# Design review: a minibinder against a bacterial hydrolase

The target was a bacterial hydrolase, or possibly one domain of it, with this sequence: MSTALIIVDIQNDYFKNGRMELVNPDKAATNAAKVLDWFRQNNKENIFHVQHIAADPALGFFLPDTKGAEIHETVQPLENEIMIIKHFPNSFLETDLESKLKEKGITKVIVVGMMTHMCIDATVRAAVDLGYETTLIEDACATRDMSYEGKTVTAEQVHYAFVSALNGMYCDVKSTEDFLQQN

The starting design was a helical minibinder of 93 residues: GRAKREVLKQILALLRVLFPAYKKNTISPEIKALALEQFDTYGDLTQQDPTDEQFRELLSKQRDLMARTLAATPEYRADIEAAMAKIEEYLRQ

Computed backbone of the complex, before any changes:
């Protein structure tokens, strides 16, 4: 199988009591766990966990050696699964993600995780630019309310604006249910 | 505004001095815990969109953590004192 699962930044700071709690992160993580379970049953050698670790205290979350930076229990990595540490939104930037994907002959990637408008957006665009056939599982992603100069855009609006911009032009967008039924 | 940005800039300058020390495996647990609390409080200042009242309360917490750090080690005295002075300047207004 030439397909890999890339799980981006499903970490404790995005959940209740974290430094950057998202909107409905548990629902997204539960869906990500369903996709992960499918890979564990059908393609266990091609599971990549991407963990963001702050390289500078200005970020304010995912600080090294904190509970907040740990991978959330819903998608707890297994010993045989691959860990990628990143310090930028783009999961390929200054990491060994691409080299490990090439080593395994991967040509297609399935992406789940957080945040829809930031690390997911950056990672999907980078994967497509590098030539990977890319599928985003949108209901396994979450984000937060955003604001600019007093104008608030809800997490739902942020999510679907970014998902719709990616769909078709960059990648194939699916729900968890559609992914599981088609495989 | 500008006043908030200037005090946050000075706090961040101290935190960047502490960040390499925070990661050393020989750092005392007390200093590591204080540094982490300072990083977390800075996160509250910058990531939680505090009201003006909450911002001032968080600055007071940050200053108290700096004072405790100074009491625990003299190593970062100049950087800590500079950050504390900037916080005091902000709180006087």
């Amino acid at each position: 199988m030439s397909t890999a699962l890339i799980i981006v930044d499903i970490q404790n700071d995005y959940f209740k009591n974290g430094r950057m709690e998202l909107v409905n992160p548990d629902k997204a993580a539960t869906n990500a766990a369903k996709v992960l379970d499918w890979f564990r049953q059908n393609n266990k050698e091609n599971i990549f966990h991407v963990q963001h670790i702050a390289a500078d205290p200005a970020l304010g979350f995912f600080l090294p050696d904190t509970k907040g930076a740990e991978i959330h229990e819903t998608v707890q990595p297994l010993e045989n699964e691959i860990m990628i540490i990143k310090h930028f939104p783009n999961s390929f930037l200054e990491t060994d993600l691409e080299s490990k994907l090439k080593e395994k002959g991967i040509t297609k990637v399935i992406v789940v995780g957080m945040m829809t408008h930031m690390c997911i957006d950056a990672t999907v665009r980078a994967a497509v630019d590098l030539g990977y056939e890319t599928t985003l599982i949108e209901d396994a992603c979450a984000t937060r309310d955003m604001s600019y100069e007093g104008k608030t855009v809800t997490a739902e609006q942020v999510h679907y604006a970014f998902v719709s911009a990616l769909n078709g032009m960059y990648c194939d967008v699916k729900s968890t249910e559609d992914f599981l039924q088609q495989n | 505004g500008r006043a908030k940005r200037e005090v946050l800039k000075q706090i961040l300058a101290l935190l960047r001095v502490l960040f390499p020390a925070y990661k050393k495996n020989t750092i005392s647990p007390e200093i590591k815990a204080l540094a982490l609390e300072q990083f977390d409080t800075y996160g509250d200042l910058t990531q939680q969109d505090p009201t003006d009242e909450q911002f001032r309360e968080l600055l007071s917490k940050q200053r108290d953590l700096m004072a405790r750090t100074l009491a625990a080690t003299p190593e970062y005295r100049a950087d800590i004192e500079a950050a504390m002075a900037k916080i005091e300047e902000y709180l006087r207004q």

The site had two parts. One ran from target A54 to T66, mostly loop with a short helical turn at P57, A58 and L59, and included the acidic D56 and D65. The other was a loop carrying target R19 and M20.

In the starting design, binder helix 1 placed L12, L15, R16 and F19 around target P57, and Y22 against target P64. Helix 2 and the following loop ran from binder K32, paired with target D65, to binder D40, D44, Q47 and Q48 beside target R19 and M20.

Every binding outcome here, like every structure, was computed rather than measured. Each mutant was made from the best design so far and compared with it.

## 1. R16P

The predicted affinity of the R16P mutant came out far behind that of the starting design. Binder R16, in helix 1, had formed a salt bridge with target D56 and rested against target P57. With proline, no reliable binding arrangement emerged. Proline removes the charge and also tends to break a helix, so either effect could have been responsible.

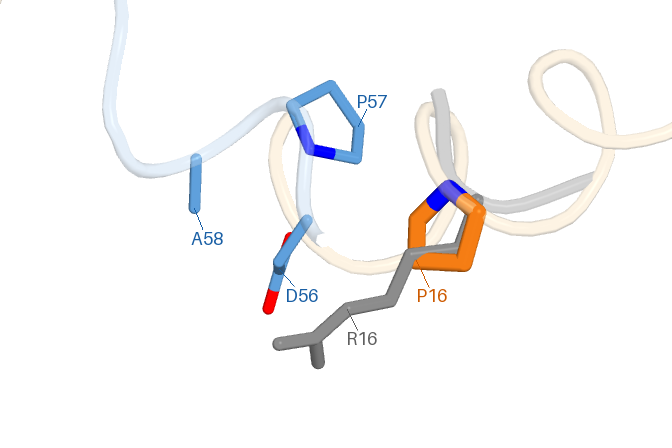
R16P beside target D56, P57 and A58, with the old side chain in gray, the new one in orange and the target's residues in blue. The close-ups each come from a single predicted structure, whose polar contacts are dashed; the text goes by what most predictions agree on, which may be fewer bonds.

## 2. R16W

Following R16W, predicted binding to the target was greatly reduced, and the binder could not be placed with any certainty. Tryptophan fits a helix much better than proline and offers a broad surface, but it cannot form a salt bridge with target D56. This suggested that the position needed arginine's charge or shape as well as an intact helix.

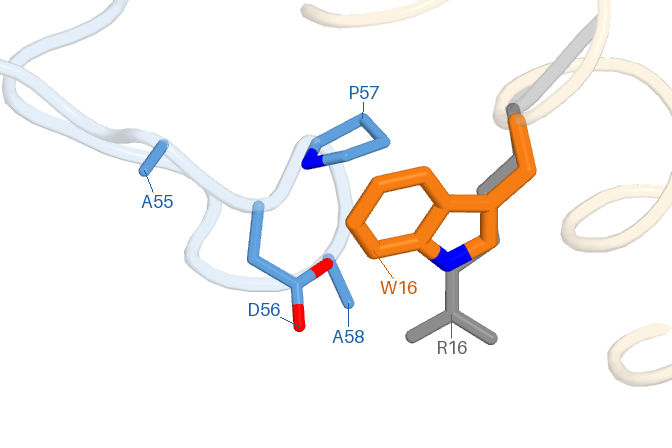
R16W with target A55, D56, P57 and A58.

## 3. F19L/D40L

The paired swap F19L/D40L left the starting design as the better predicted binder. Binder F19, in helix 1, had covered target A55, D56, P57 and P64, whereas leucine reached only D56 and P57. In helix 2, binder L40 still lay against target R19 and made a backbone hydrogen bond to it, but the aspartate's salt bridge was gone. Elsewhere, binder Y42 settled onto target P57 and binder L36 left target T66. Either swap could have caused the loss.

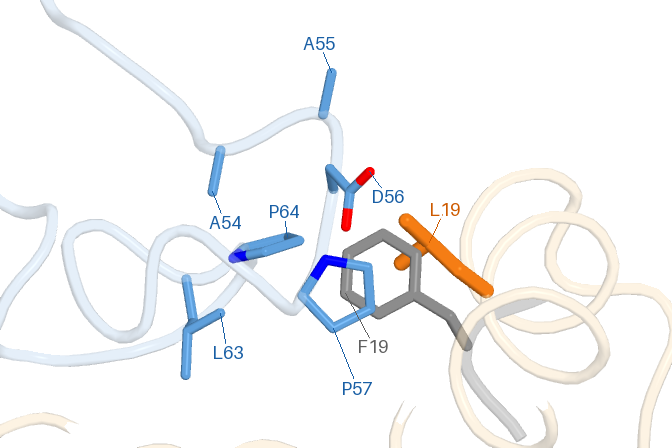
The F19L swap among target A55, D56, P57 and P64.

## 4. F19Y

The predicted binding outcome for F19Y, compared with the starting design, was a wash. Tyrosine preserved the phenylalanine's contacts, touched target L63 and added a hydrogen bond to the backbone of target A54. The shared ring was probably what mattered, and the new bond may only have repaid the cost of taking a hydroxyl out of water. The binder kept F19.

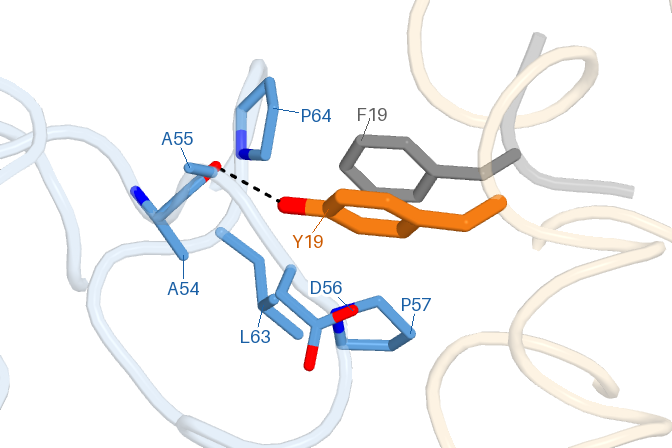
F19Y with target A54, A55, D56, P57, L63 and P64.

## 5. F19A

The computed affinity of the F19A mutant fell far behind that of the starting design, and no dependable complex was obtained. Alanine's methyl group was presumably too small to span target P57 and P64 as the ring had done. Aromatic faces stack well against prolines, which may explain why this patch suited both phenylalanine and tyrosine.

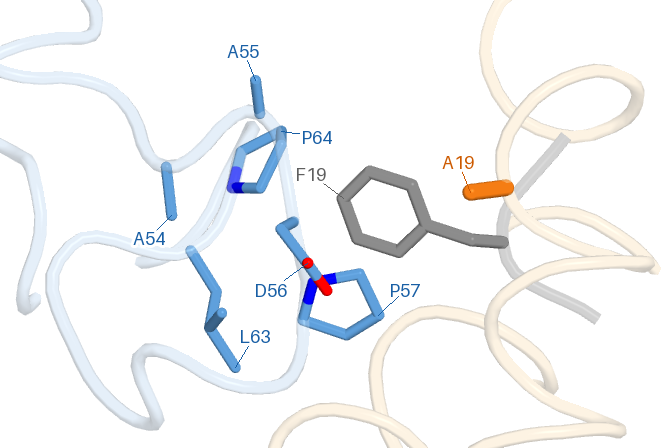
F19A facing target A55, D56, P57 and P64.

## 6. Q47L

Following Q47L, modelled binding to the target was enhanced. Binder Q47, at the end of helix 2, had lain against target M20 and G60 and hydrogen-bonded to the backbone of target L59. Leucine kept the packing without that bond, and the salt bridge from binder D44 to target R19 also disappeared. A nonpolar side chain seemed to suit the methionine and glycine surface well enough to outweigh these losses. Q47L was carried forward.

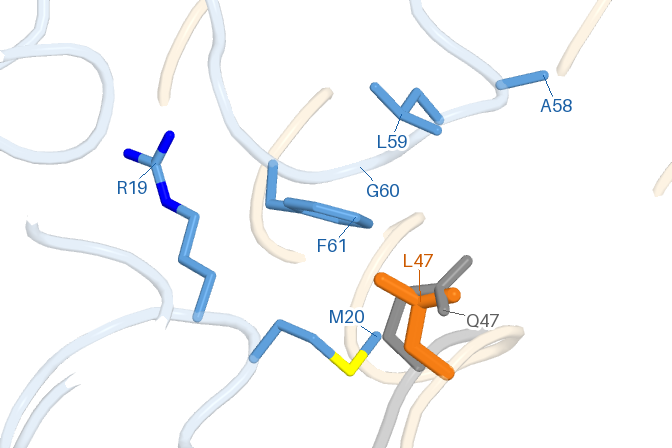
Q47L near target M20, L59 and G60.

## 7. R16K/F19K

With R16K/F19K, the best design so far remained much the better predicted binder. The mutant had no well-defined position on the target. Lysine retained the charge at binder position 16 but lacked the flat, branched end with which arginine could engage target D56. At binder position 19 it put a charge where a ring had covered the target's prolines. Both changes were plausible causes, and their effects could not be separated.

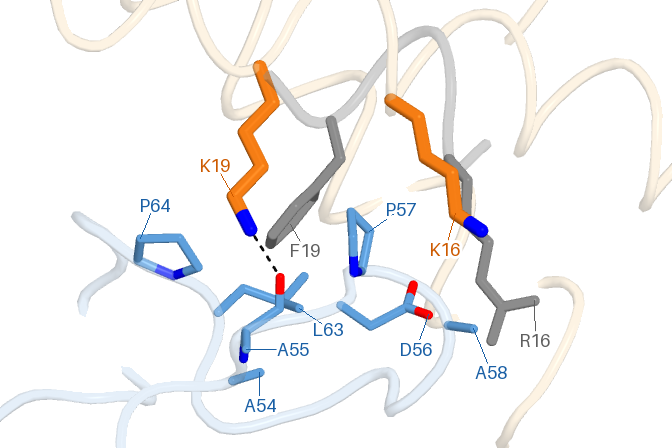
R16K and F19K with target A55, D56, P57 and P64.

## 8. L36E/G43Q

The computed binding outcome for L36E/G43Q, against the best design so far, was a large loss. In helix 2, binder L36 had leaned on target T66, while binder G43 had no consistent target contact. The mutant gave no trustworthy complex. Glutamate may have been repelled by target D65, or glutamine may have crowded the space left by glycine, but neither swap was tested alone.

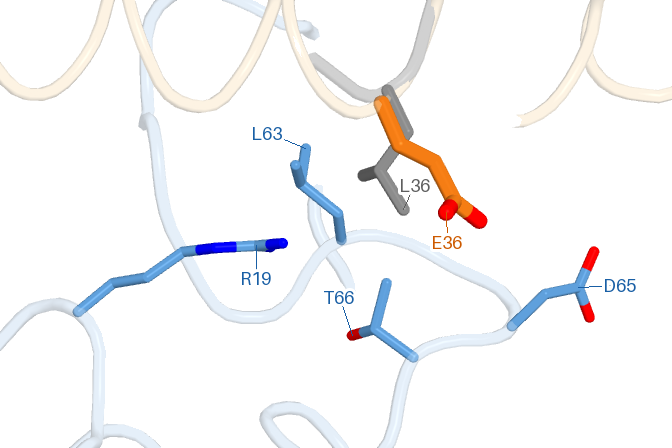
L36E laid onto the earlier design's pose, with target L63, D65 and T66.

## 9. L36Y/L47Y

The predicted affinity of the L36Y/L47Y mutant came out far behind that of the best design so far. Binder L36 had met target T66, and binder L47 had met target M20 and G60. With tyrosines there, the binder's placement became uncertain. The rings may have been too bulky for helix 2 to sit closely, although which position was at fault remained open.

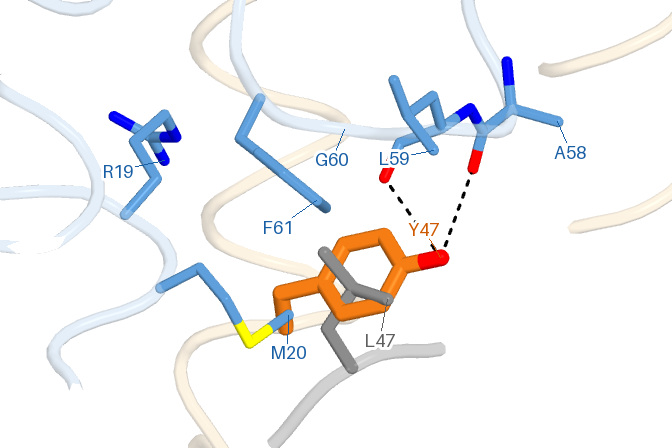
The L47Y swap beside target M20, L59 and G60.

## 10. L36T

Following L36T, predicted binding was sharply reduced. Threonine only grazed target D65 and T66, where leucine had been seated against T66. Binder K23 lost the contact with target P64 that it had in the Q47L design, and binder L47 left target M20. New contacts from binder K32 to target D65, and from binder D40 and D44 to target R19, did not compensate. Leucine's nonpolar reach probably helped to position the wider interface.

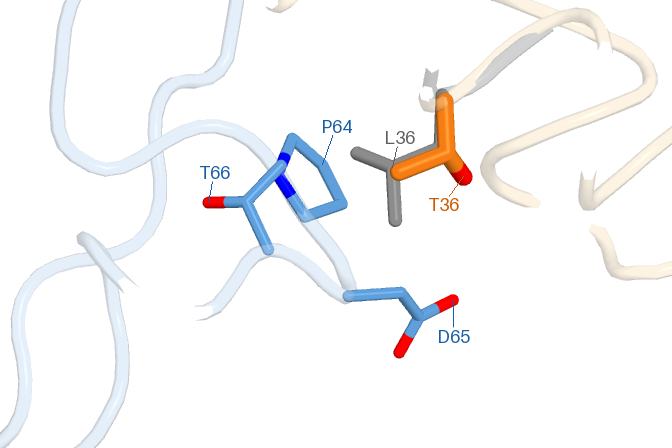
L36T with target P64, D65 and T66, the old binder laid onto the new pose.

## 11. K23L

The K23L swap left the best design so far as the better binder in the predictions. Leucine at this helix 1 position touched target P64, as lysine had. Binder D40 gained a backbone hydrogen bond to target R19, and binder D44 recovered its salt bridge to the same residue. These contacts did not explain the loss.

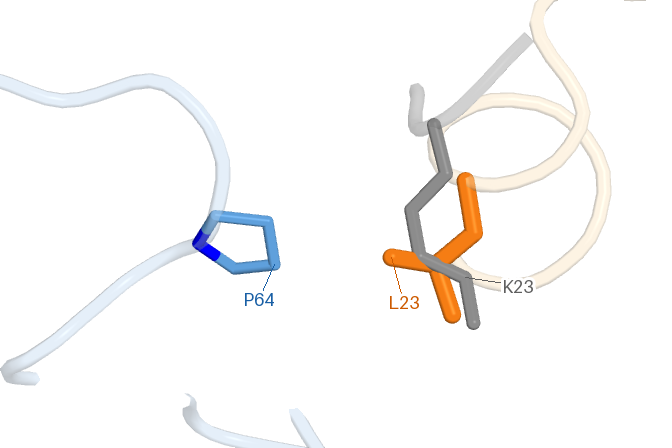
K23L next to target P64.

## 12. K32F/Y42I

The modelled binding outcome for K32F/Y42I, relative to the best design so far, was a heavy loss. In helix 2, binder K32 had formed a salt bridge with target D65, while binder Y42 had only brushed target P57 and A58. No convincing arrangement was found for the mutant. Removal of the charge pair was the likelier cause, though the tyrosine could also have supported the binder's own fold.

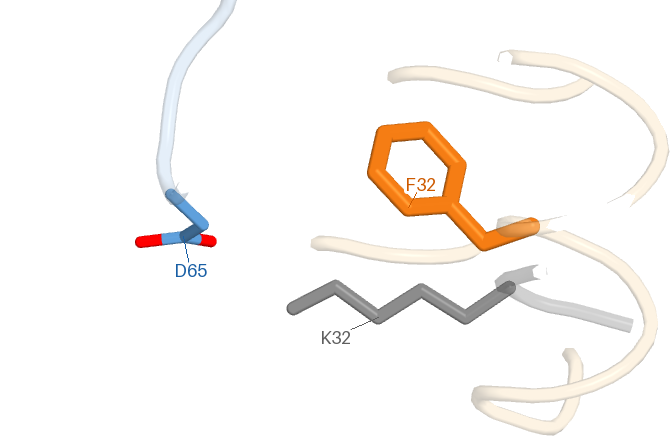
K32F laid onto the earlier design's pose, beside target D65.

## 13. F19L

The predicted affinity of the F19L mutant trailed far behind that of the best design so far. The ring that had covered target A55, D56, P57 and P64 was gone, and the complex was poorly defined. Nonpolar character alone appeared insufficient here. F19L/D40L had suffered less, but it also lacked Q47L, so the difference could not be assigned to D40L.

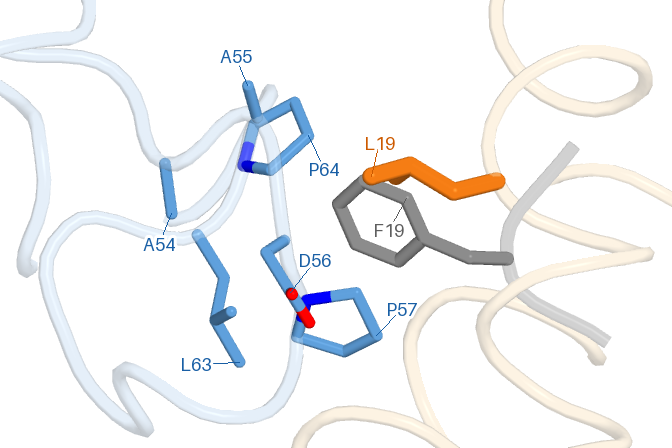
F19L with target A55, D56, P57, L63 and P64.

## 14. K23G

Following K23G, computed binding to the target was reduced. Glycine gave up the lysine's contact with target P64, although binder D40 and D44 gained the same bonds to target R19 as in K23L. Lost packing and glycine's tendency to loosen a helix may both have contributed. K23L had already shown, however, that touching target P64 was not enough.

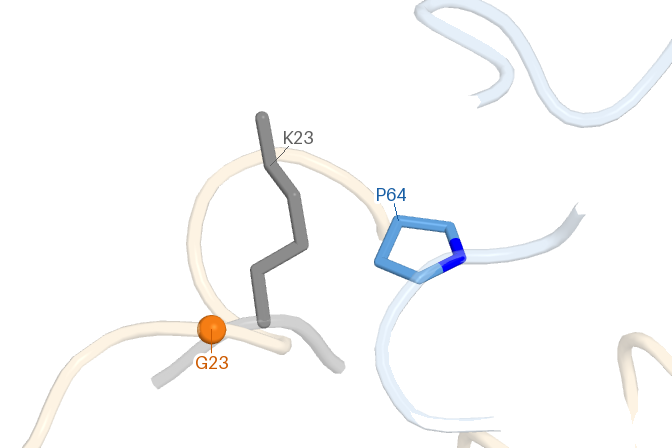
K23G beside target P64.

## 15. K23T

With K23T, the best design so far was outperformed as a predicted binder of the target. Threonine stayed against target P64, while binder D40 gained its backbone hydrogen bond and binder D44 its salt bridge to target R19. Those bonds had also appeared with K23L and K23G, so they could not by themselves explain the gain. A compact, branched side chain may simply have fitted better beside the proline. K23T was carried forward with Q47L.

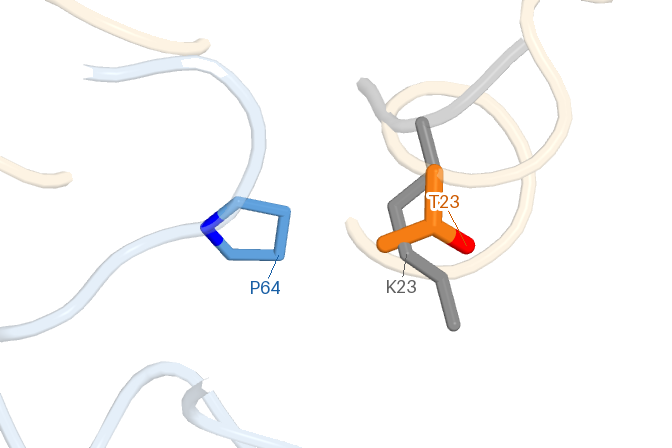
K23T alongside target P64.

## 16. F19L on the K23T/Q47L design

The predicted binding outcome for F19L, now compared with K23T/Q47L, was again a large loss. The binder once more lacked a reliable placement. Threonine at binder position 23, a helical turn away and also touching target P64, evidently could not make up for the missing ring.

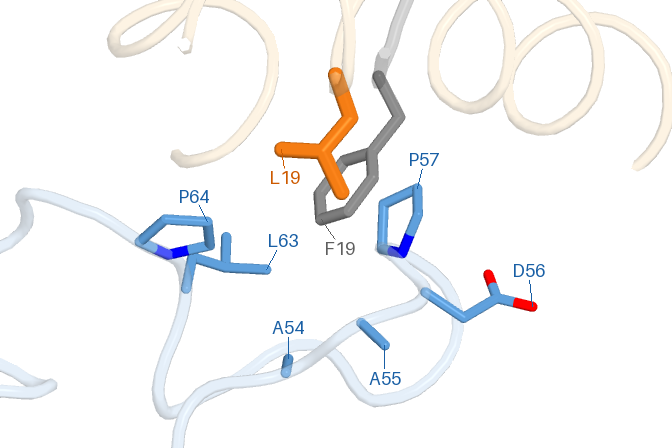
F19L amid target A54, A55, D56, P57 and P64.

## 17. K9E/D40Q

The predicted affinity of the K9E/D40Q mutant came out ahead of that of the best design so far. Binder position 9, in helix 1, made no lasting target contact as either lysine or glutamate. Binder Q40 lay against target R19 and made a backbone hydrogen bond to it, just as D40 had. The contacts therefore offered no explanation, and neither swap could be credited alone. Both were carried forward.

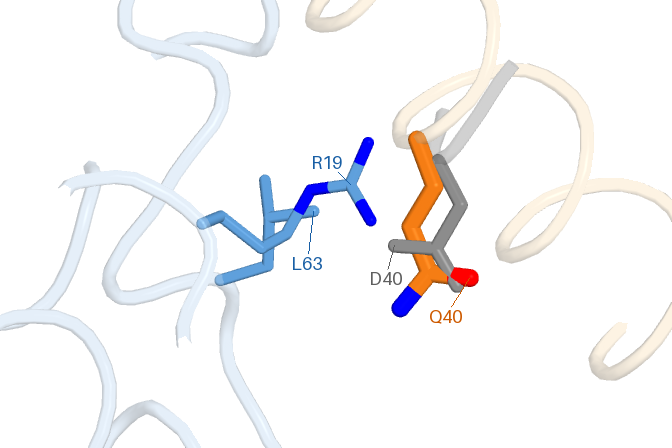
The D40Q swap with target R19 and L63.

## The resulting design

The best design overall was K9E/K23T/D40Q/Q47L, predicted to bind far better than the start and modelled with a well-defined interface.

Its sequence was: GRAKREVLEQILALLRVLFPAYTKNTISPEIKALALEQFQTYGDLTLQDPTDEQFRELLSKQRDLMARTLAATPEYRADIEAAMAKIEEYLRQ

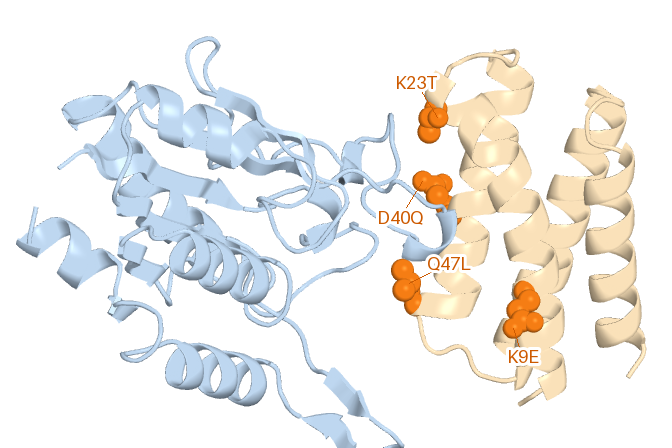
The whole final complex, with the target in pale blue, the binder in pale orange and the side chains that differ from the start as orange spheres.

## What this target wants from a binder

On binder helix 1, the predictions favored arginine at position 16, paired with target D56, and an aromatic ring at position 19 across target P57 and P64. Phenylalanine and tyrosine served about equally. At binder position 23, threonine was preferred to lysine, leucine and glycine.

On binder helix 2, they favored leucine at position 36, against target L63 and T66, and leucine at position 47, against target M20 and G60. Binder K32 opposite target D65 looked worth keeping, and E9 with Q40 was favored, but that evidence came only from paired swaps.

The remaining interface positions were never varied, so their importance was untested. Binder L12, L15 and F39 surrounded target P57, binder Y22 hydrogen-bonded to the backbone of target P64, and binder D44 and Q48 engaged target R19.

The predictions argued most clearly against proline or tryptophan at binder position 16, alanine or leucine at 19, and threonine at 36. They also disfavored the pairs R16K/F19K, L36E/G43Q, L36Y/L47Y and K32F/Y42I. Added hydrogen bonds and salt bridges were a poor guide on their own, since they accompanied predicted losses as well as a gain.